Researcher: The target is a CxxH/CxxC protein from Bacillota: MDKKEKTIRIEGKDVALHPEHPVRFACMEHADTQIDEYVDEFEAAPDTYRAASIEDDKLDKRCRECGAPAEIALLREKGM

The starting antibody Fv is: VH: QITLKESGPTLVKPTQTLTLTCTFSGFSPSVEYVYASWIRQPPGKALEWLASINHRDHKLYNPSLKSRLTVTKDTSKNQVVLTMTNMDPVDTATYYCARLIISLMVYWGQGTLVTVSS VL: DIQMTQSPSSLSTSVGDRVTITCRASQDVNNLVAWYQQKPGKAPKLLIYDATYLWSGVASRFSGSGSGTDFTFTISSLQPEDVATYFCQQNYNNTWTFGQGTKLEIK

The two are predicted to dock like this:
């Protein structure tokens, strides 16, 4: 049963993502705000990575709050 | 604004077990969702990382002290708790807790001095 | 175990001077080096992360550089409020190790 396995490449490894939790990006100025919003929306704290370590050219790596280049990726790994 | 505060005894006798709490308050998610670390600093000396507990309850310990340390969360009190066994005068230090973002110690408590003396 | 060797251990200089502090890692730490400022009786405050990036709200006179094992922290023009002890720290591979610190004073 394929629940649409969603993966992303981080530092050369394929990482399975929780299908109901989005990948978001934040600059350092808005990191706390974005983490708190993630917790409020999903009742789960995001896993955090350097945005530069996310190897996916289809994702918009700009801060969700202000549109500046992101420094942090917020996501939820499946099975962690 | 998030605030961290360390609490516990200020004087401990050699061989006793030290228990410290870090209470999270202000604008902060429940401690269940927090990545936190304990760090100590002997007077006039370098900072030394002790233990970490992440947002998924995974624990990491300084290998040189691992046999003496336990870090846990008490979600009912919104606290992160450190236990350190077999205290010795060389363990006299200011003990800090910190909240981490991408492995960076961004928010720190003000610290609590623990003196180990007979 | 990753060691961070920091120099000098103390430095006394004048307002307006350029300050340089160095830190050497015992192995490559993927540039995951932070610099902290600590004033007497206070907790450390994060200034620089990932070797070169300023933390939010940190004055532009602070900067970091370096790669591999050799890292440098610079204050371009020392101000009176910069009197403090400065620490480097590596945060590579789920470990955290601090340099011994540099005590900065004004002549």

How does it sit?

Modeller: All structures and binding outcomes here are computed predictions, not measurements. Numbering is sequential along each chain; binder residues carry VH or VL, and unprefixed residues are the target's. VH Ile102 in CDR-H3 nestles against Met28 and the strand residues Thr48, Tyr49, Arg50 and Ile72. VH His55 and VH Arg56 in CDR-H2 hold Asp47, CDR-H1 rests on a helix, and VL reaches Met28, Arg50 and Glu71.

Researcher: VH His55 touches Ala45 and hydrogen-bonds to Asp47, while VL Leu32 in CDR-L1 grazes Arg50. With only VH H55R + VL L32Y changed, would binding stay the same?

Modeller: No, predicted binding falls sharply. VL Tyr32 engages Glu11 and Arg50, but VH Arg55 shifts to Ile35, and VH Ile102 loses its backbone hydrogen bond to Arg50. The lost bonds probably outweigh the gains.

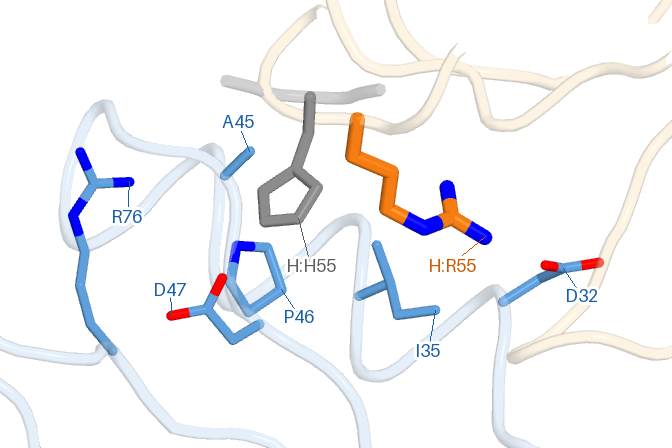
VH H55R near Ile35, Ala45 and Asp47, with the old side chain gray, the new one orange and target residues blue. Each close-up shows one of several predicted models, with close polar atoms joined by dashes; some don't hold up in repeat predictions, and the text doesn't count them.

Researcher: VH Arg56 salt-bridges Asp47, lies against Arg76 and Met80, and bonds to the Glu77 backbone; VH Ile102 covers the strands. Is VH R56H + VH I102V likely to gain or lose affinity?

Modeller: It is predicted to lose a great deal. Histidine keeps only Met80 and a hydrogen bond to Asp47, while valine misses Met28 and Thr48. Shorter reach at either position could be responsible.

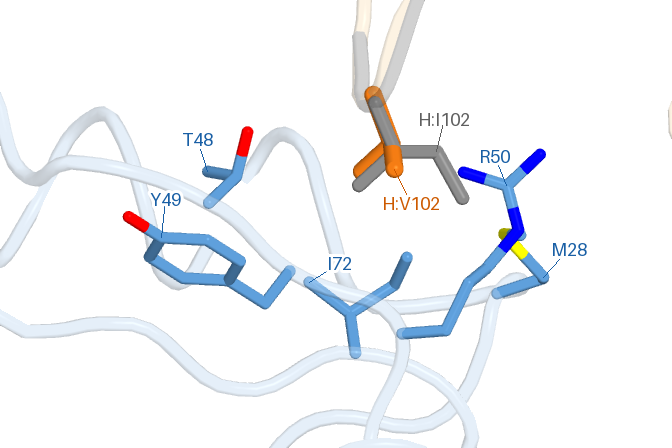
VH I102V beside Met28, Thr48, Tyr49, Arg50 and Ile72.

Researcher: VH Leu104 in CDR-H3 brushes Met28 and Arg50, and VL Leu32 skims Arg50. Does VH L104I + VL L32Y undermine what the starting design does well?

Modeller: No, predicted binding improves, making this the parent for further substitutions. VL Tyr32 lies against Arg50 and hydrogen-bonds to Glu11, plausibly suiting its ring and hydroxyl. VH Ile104 stays marginal, but VH Ile101 gains Ala31 and VL Asn91 bonds to Arg50. The tyrosine's presence here suggests VH H55R drove the earlier loss.

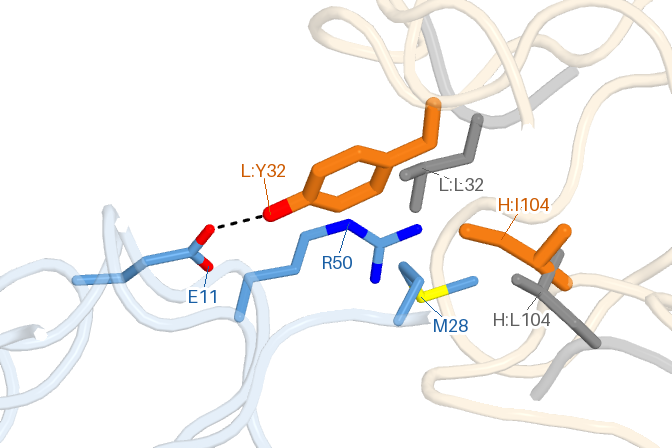
VL L32Y + VH L104I with Glu11, Met28 and Arg50.

Researcher: VH Ile102 sits on the strands, and VL Asn91 in CDR-L3 bonds to Arg50. Does VH I102R + VL N91F make the binder less effective?

Modeller: Yes, far less effective in the prediction. No reliable pose emerges, so contacts cannot explain it, though a positive charge beside Arg50 may be unwelcome.

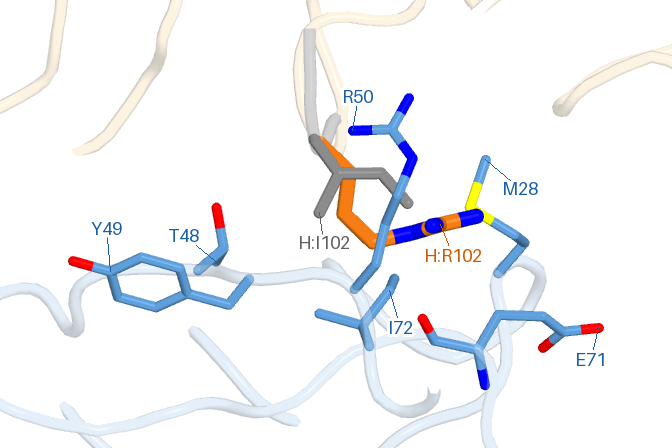
VH I102R laid onto the parent's pose, near Met28, Tyr49, Arg50 and Ile72.

Researcher: VH Tyr107 in CDR-H3 now only grazes Asp32. True or false: VH Y107M strengthens binding.

Modeller: False; predicted binding is essentially unchanged, and the parent stays. Methionine makes no lasting contact, while VH Tyr33 gains Ala44 and VH Ile101 loses Met28. The tyrosine probably contributes little.

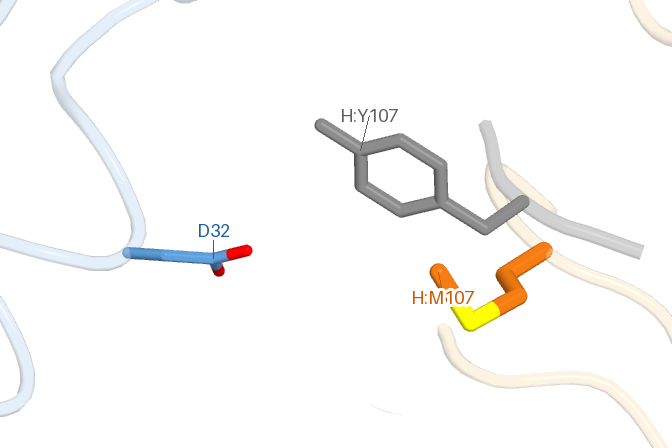
VH Y107M near Asp32.

Researcher: VL Asp50 in CDR-L2 salt-bridges Arg50. Can you tell me whether VL D50S damages the interface?

Modeller: Binding is expected to hold, though the substitution is not kept. Serine hydrogen-bonds to Arg50, apparently an adequate replacement for the charge pair.

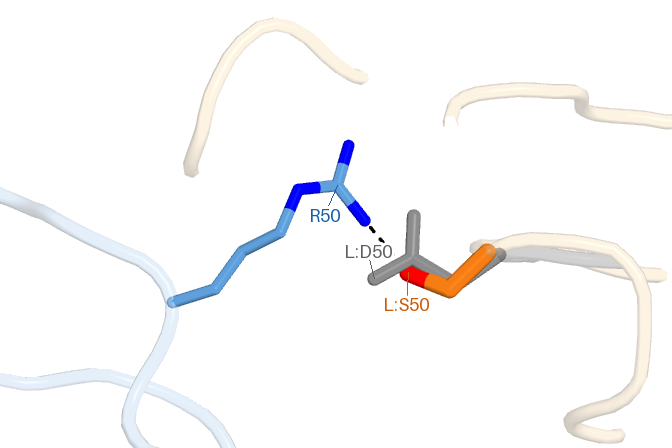
VL D50S beside Arg50.

Researcher: VH Arg56 still pairs with Asp47 and now bonds to the backbones of both Glu77 and Met80. With VH R56S alone, would binding remain the same?

Modeller: No, it is predicted to decrease. Serine has no stable contact, probably being too short to reach either Asp47 or that loop.

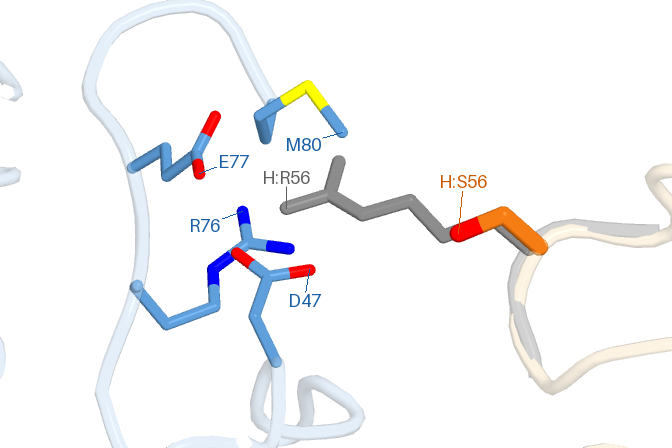
VH R56S with Asp47, Arg76, Glu77 and Met80.

Researcher: VH Ile102 spans Met28 and the strands, and VL Trp55 in CDR-L2 also touches Met28. Should VH I102F + VL W55Y gain or lose affinity?

Modeller: It loses predicted affinity. Phenylalanine stays on the strands, its backbone bond moving to Thr48, and VH Ser103 bonds to Arg50. However, both substituted positions release Met28 and VH Ile101 leaves Ala31, suggesting poorer hydrophobic packing.

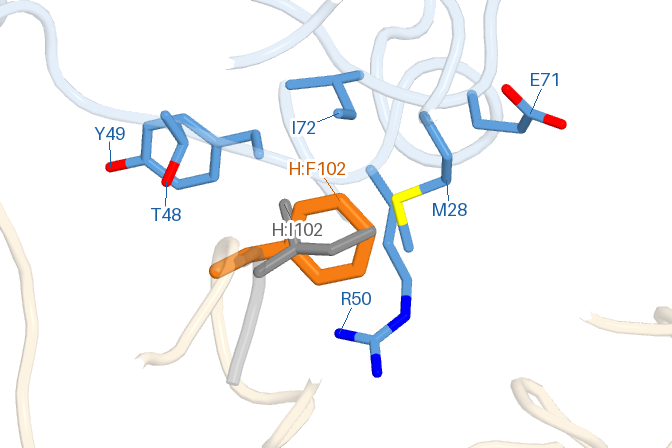
VH I102F among Met28, Thr48, Tyr49, Arg50 and Ile72.

Researcher: VH Pro29 in CDR-H1 rests on the helix at Asp32 and Ile35, while VH Arg56 holds Asp47 and the Glu77 loop. Does VH P29M + VH R56F undermine the parent?

Modeller: Yes, severely, as modelled. Methionine retains only Ile35. Phenylalanine touches Asp47 and Met80 without polar bonds, and VH His55 loses Asp47 too. Depriving that carboxylate of both partners is probably costly.

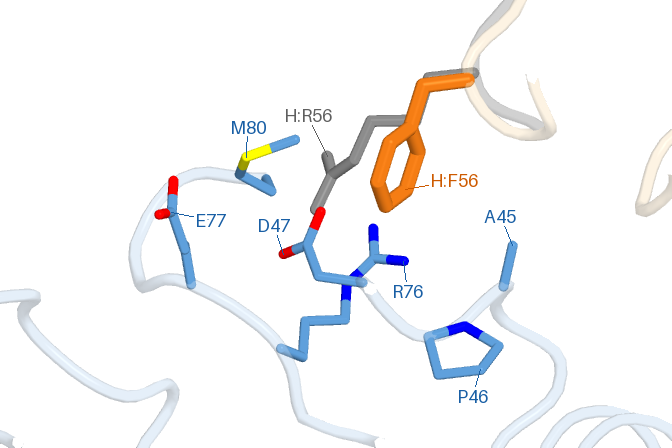
VH R56F near Asp47, Arg76, Glu77 and Met80.

Researcher: VH Arg56 pairs with Asp47 but sits near the positive Arg76. Does VH R56E render the binder less effective?

Modeller: Yes, predicted binding weakens. Glutamate salt-bridges Arg76, but brings negative charge near Asp47 and gives up the backbone bonds, apparently a poor exchange.

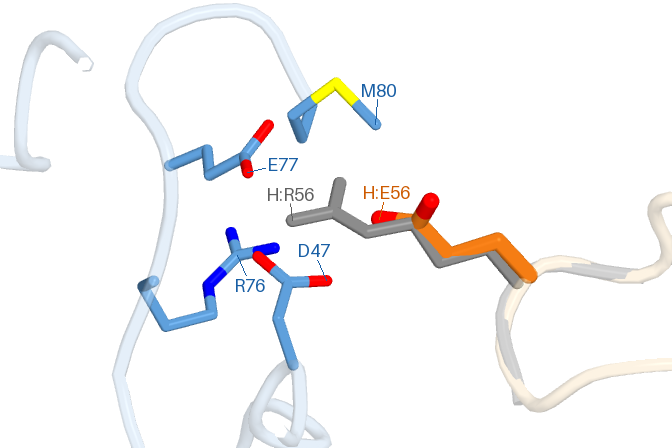
VH R56E with Asp47 and Arg76.

Researcher: Framework residue VL Tyr49 touches Met28 and hydrogen-bonds to Glu71; VL Tyr53 in CDR-L2 has no persistent contact. True or false: VL Y49K + VL Y53K strengthens binding.

Modeller: True, computed binding improves, and this becomes the parent. VL Lys49 keeps Met28 and salt-bridges Glu71, which VL Lys53 just reaches. Charge complementarity probably helps, though the trial cannot separate the two lysines.

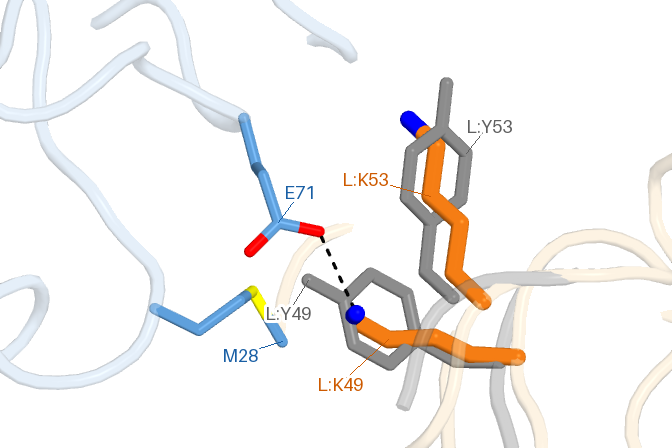
VL Y49K + VL Y53K near Met28 and Glu71.

Researcher: VH Tyr35 in CDR-H1 has no consistent target contact. Does VH Y35E damage the interface?

Modeller: No, it is predicted to benefit binding and is carried forward. Glutamate only brushes Thr48, and VH Arg56 loses its bond to the Met80 backbone, so the contacts leave this gain unexplained.

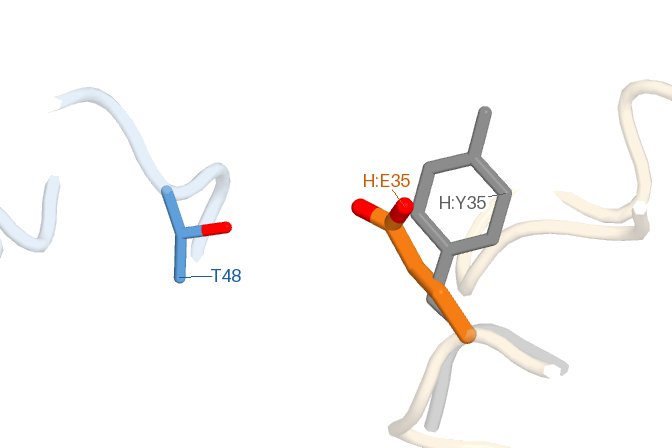
VH Y35E near Thr48.

Researcher: In this parent, VH Arg56 still contacts Asp47, Arg76, Glu77 and Met80. If VH R56S were the only difference, would binding stay level?

Modeller: No, it again decreases in the prediction. Serine forms no lasting contact, suggesting that arginine's reach and charge still matter.

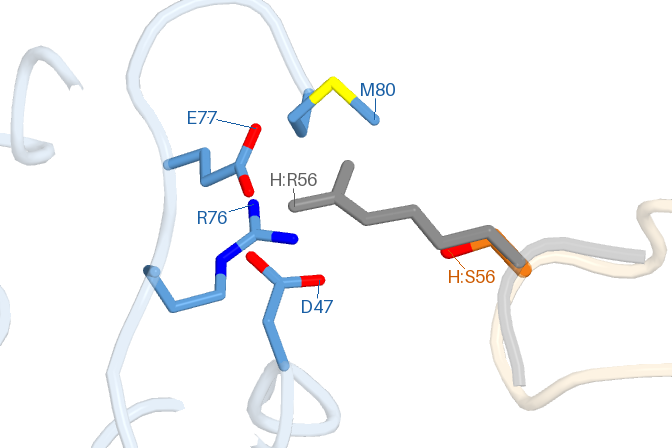
VH R56S beside Asp47, Arg76, Glu77 and Met80.

Researcher: VH Arg56 links Asp47 to the Glu77 loop, and VL Tyr32 engages Glu11 and Arg50. Is VH R56K + VL Y32D likely to gain or lose affinity?

Modeller: A large loss is predicted. Lysine keeps the Asp47 bridge and Met80, but loses the Glu77 bond and Arg76 packing. Aspartate bridges Arg50 but abandons Glu11, and VL Asp50 stops packing against Arg50. Charge pairing alone seems insufficient, with either substitution possibly responsible.

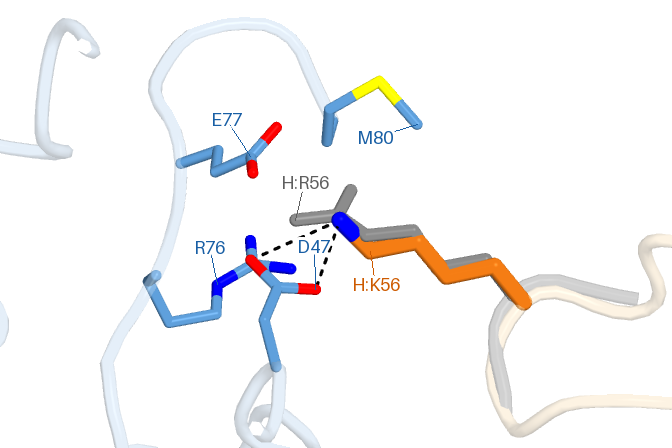
VH R56K near Asp47, Arg76, Glu77 and Met80.

Researcher: VL Tyr32 bonds to Glu11 and leans on Arg50. Does VL Y32R undermine the parent?

Modeller: No, predicted binding keeps pace, and the parent stays. Arginine bridges Glu11 and still touches Arg50, while VH Arg56 regains its Met80 bond. Repulsion from Arg50 and the loss of VL Asn91's hydrogen bond may cancel those gains.

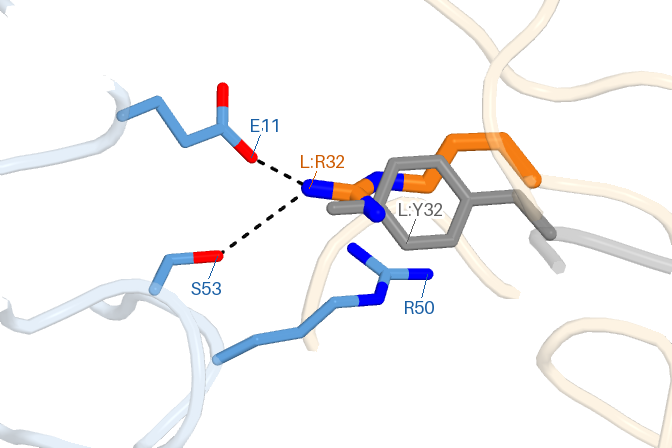
VL Y32R with Glu11, Arg50 and Ser53.

Researcher: VH Ile101 in CDR-H3 fits against Met28, Ala31 and Ile72. Does VH I101N make the binder less effective?

Modeller: Yes, modelled binding is weaker. Asparagine retains only Met28, and its polar amide probably suits this hydrophobic patch poorly.

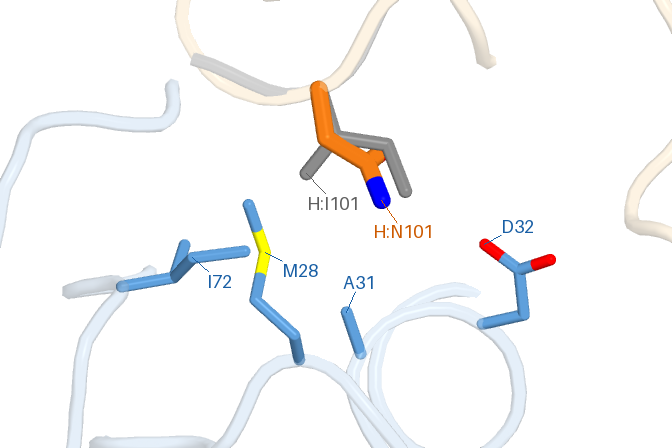
VH I101N among Met28, Ala31, Asp32 and Ile72.

Researcher: VH Ile104 only skims Arg50. True or false: VH I104D strengthens binding.

Modeller: False; predicted binding gets much weaker. Aspartate finds no stable partner, VH Ile101 loses Ile72, and VH Ile102 loses its backbone bond. VL Lys49 ends up near Arg50, ceding the Glu71 bridge to VL Lys53. A hydrophobic residue here may support the shape of CDR-H3.

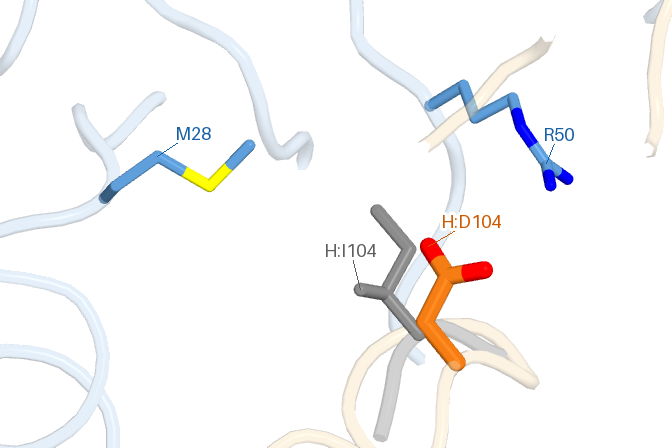
VH I104D near Met28 and Arg50.

Researcher: VH Pro29 now touches Asp32, Ile35 and Asp36, and VL Asn91 bonds to Arg50. Can you tell me whether VH P29A + VL N91D damages the interface?

Modeller: Binding is expected to hold, and the parent is retained. Alanine keeps only Asp32, while aspartate salt-bridges Arg50. VH Ile104 also settles against Arg50 and VH Arg56 regains its Met80 bond, so gains may offset losses.

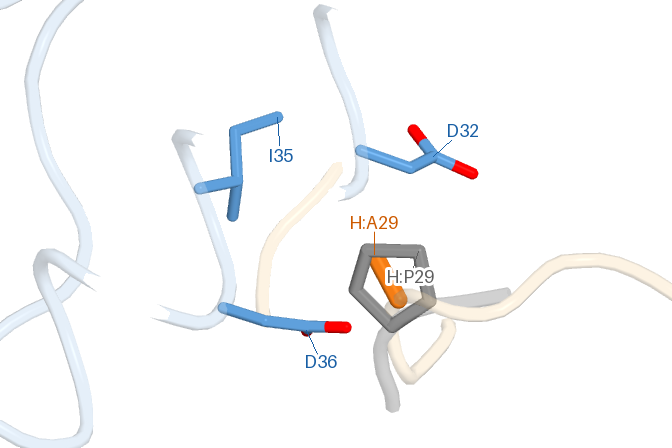
VH P29A beside Asp32, Ile35 and Asp36.

Researcher: Which design ranks best overall?

Modeller: The one carrying VH Y35E + VH L104I + VL L32Y + VL Y49K + VL Y53K. It has a confidently modelled interface and is predicted to bind far better than the start: VH: QITLKESGPTLVKPTQTLTLTCTFSGFSPSVEYVEASWIRQPPGKALEWLASINHRDHKLYNPSLKSRLTVTKDTSKNQVVLTMTNMDPVDTATYYCARLIISIMVYWGQGTLVTVSS VL: DIQMTQSPSSLSTSVGDRVTITCRASQDVNNYVAWYQQKPGKAPKLLIKDATKLWSGVASRFSGSGSGTDFTFTISSLQPEDVATYFCQQNYNNTWTFGQGTKLEIK

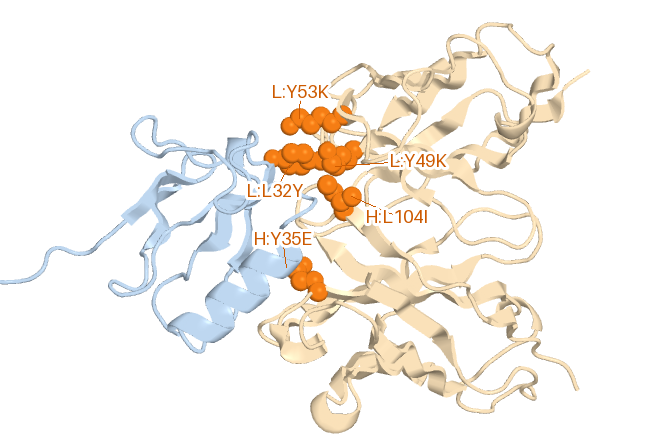
The final complex, with the target pale blue, the binder pale orange and side chains that differ from the start as orange spheres.

Researcher: What does this target want from a binder?

Modeller: The predictions favor isoleucines at VH 101 and VH 102 against Met28, Ile72 and the neighboring strand, supported by a hydrophobic VH 104. They favor VH His55 and VH Arg56 on Asp47, with the arginine also reaching the Glu77 backbone. Around these, they prefer tyrosine or arginine at VL 32 for Glu11, the VL lysine pair near Glu71, small polar or acidic partners for Arg50 at VL 50 and VL 91, and VH Glu35 for unclear reasons. They disfavor replacing VH Arg56, asparagine at VH 101 and aspartate at VH 104. Changing VH His55 or VH Ile102 also looks risky, although that evidence comes only from paired substitutions.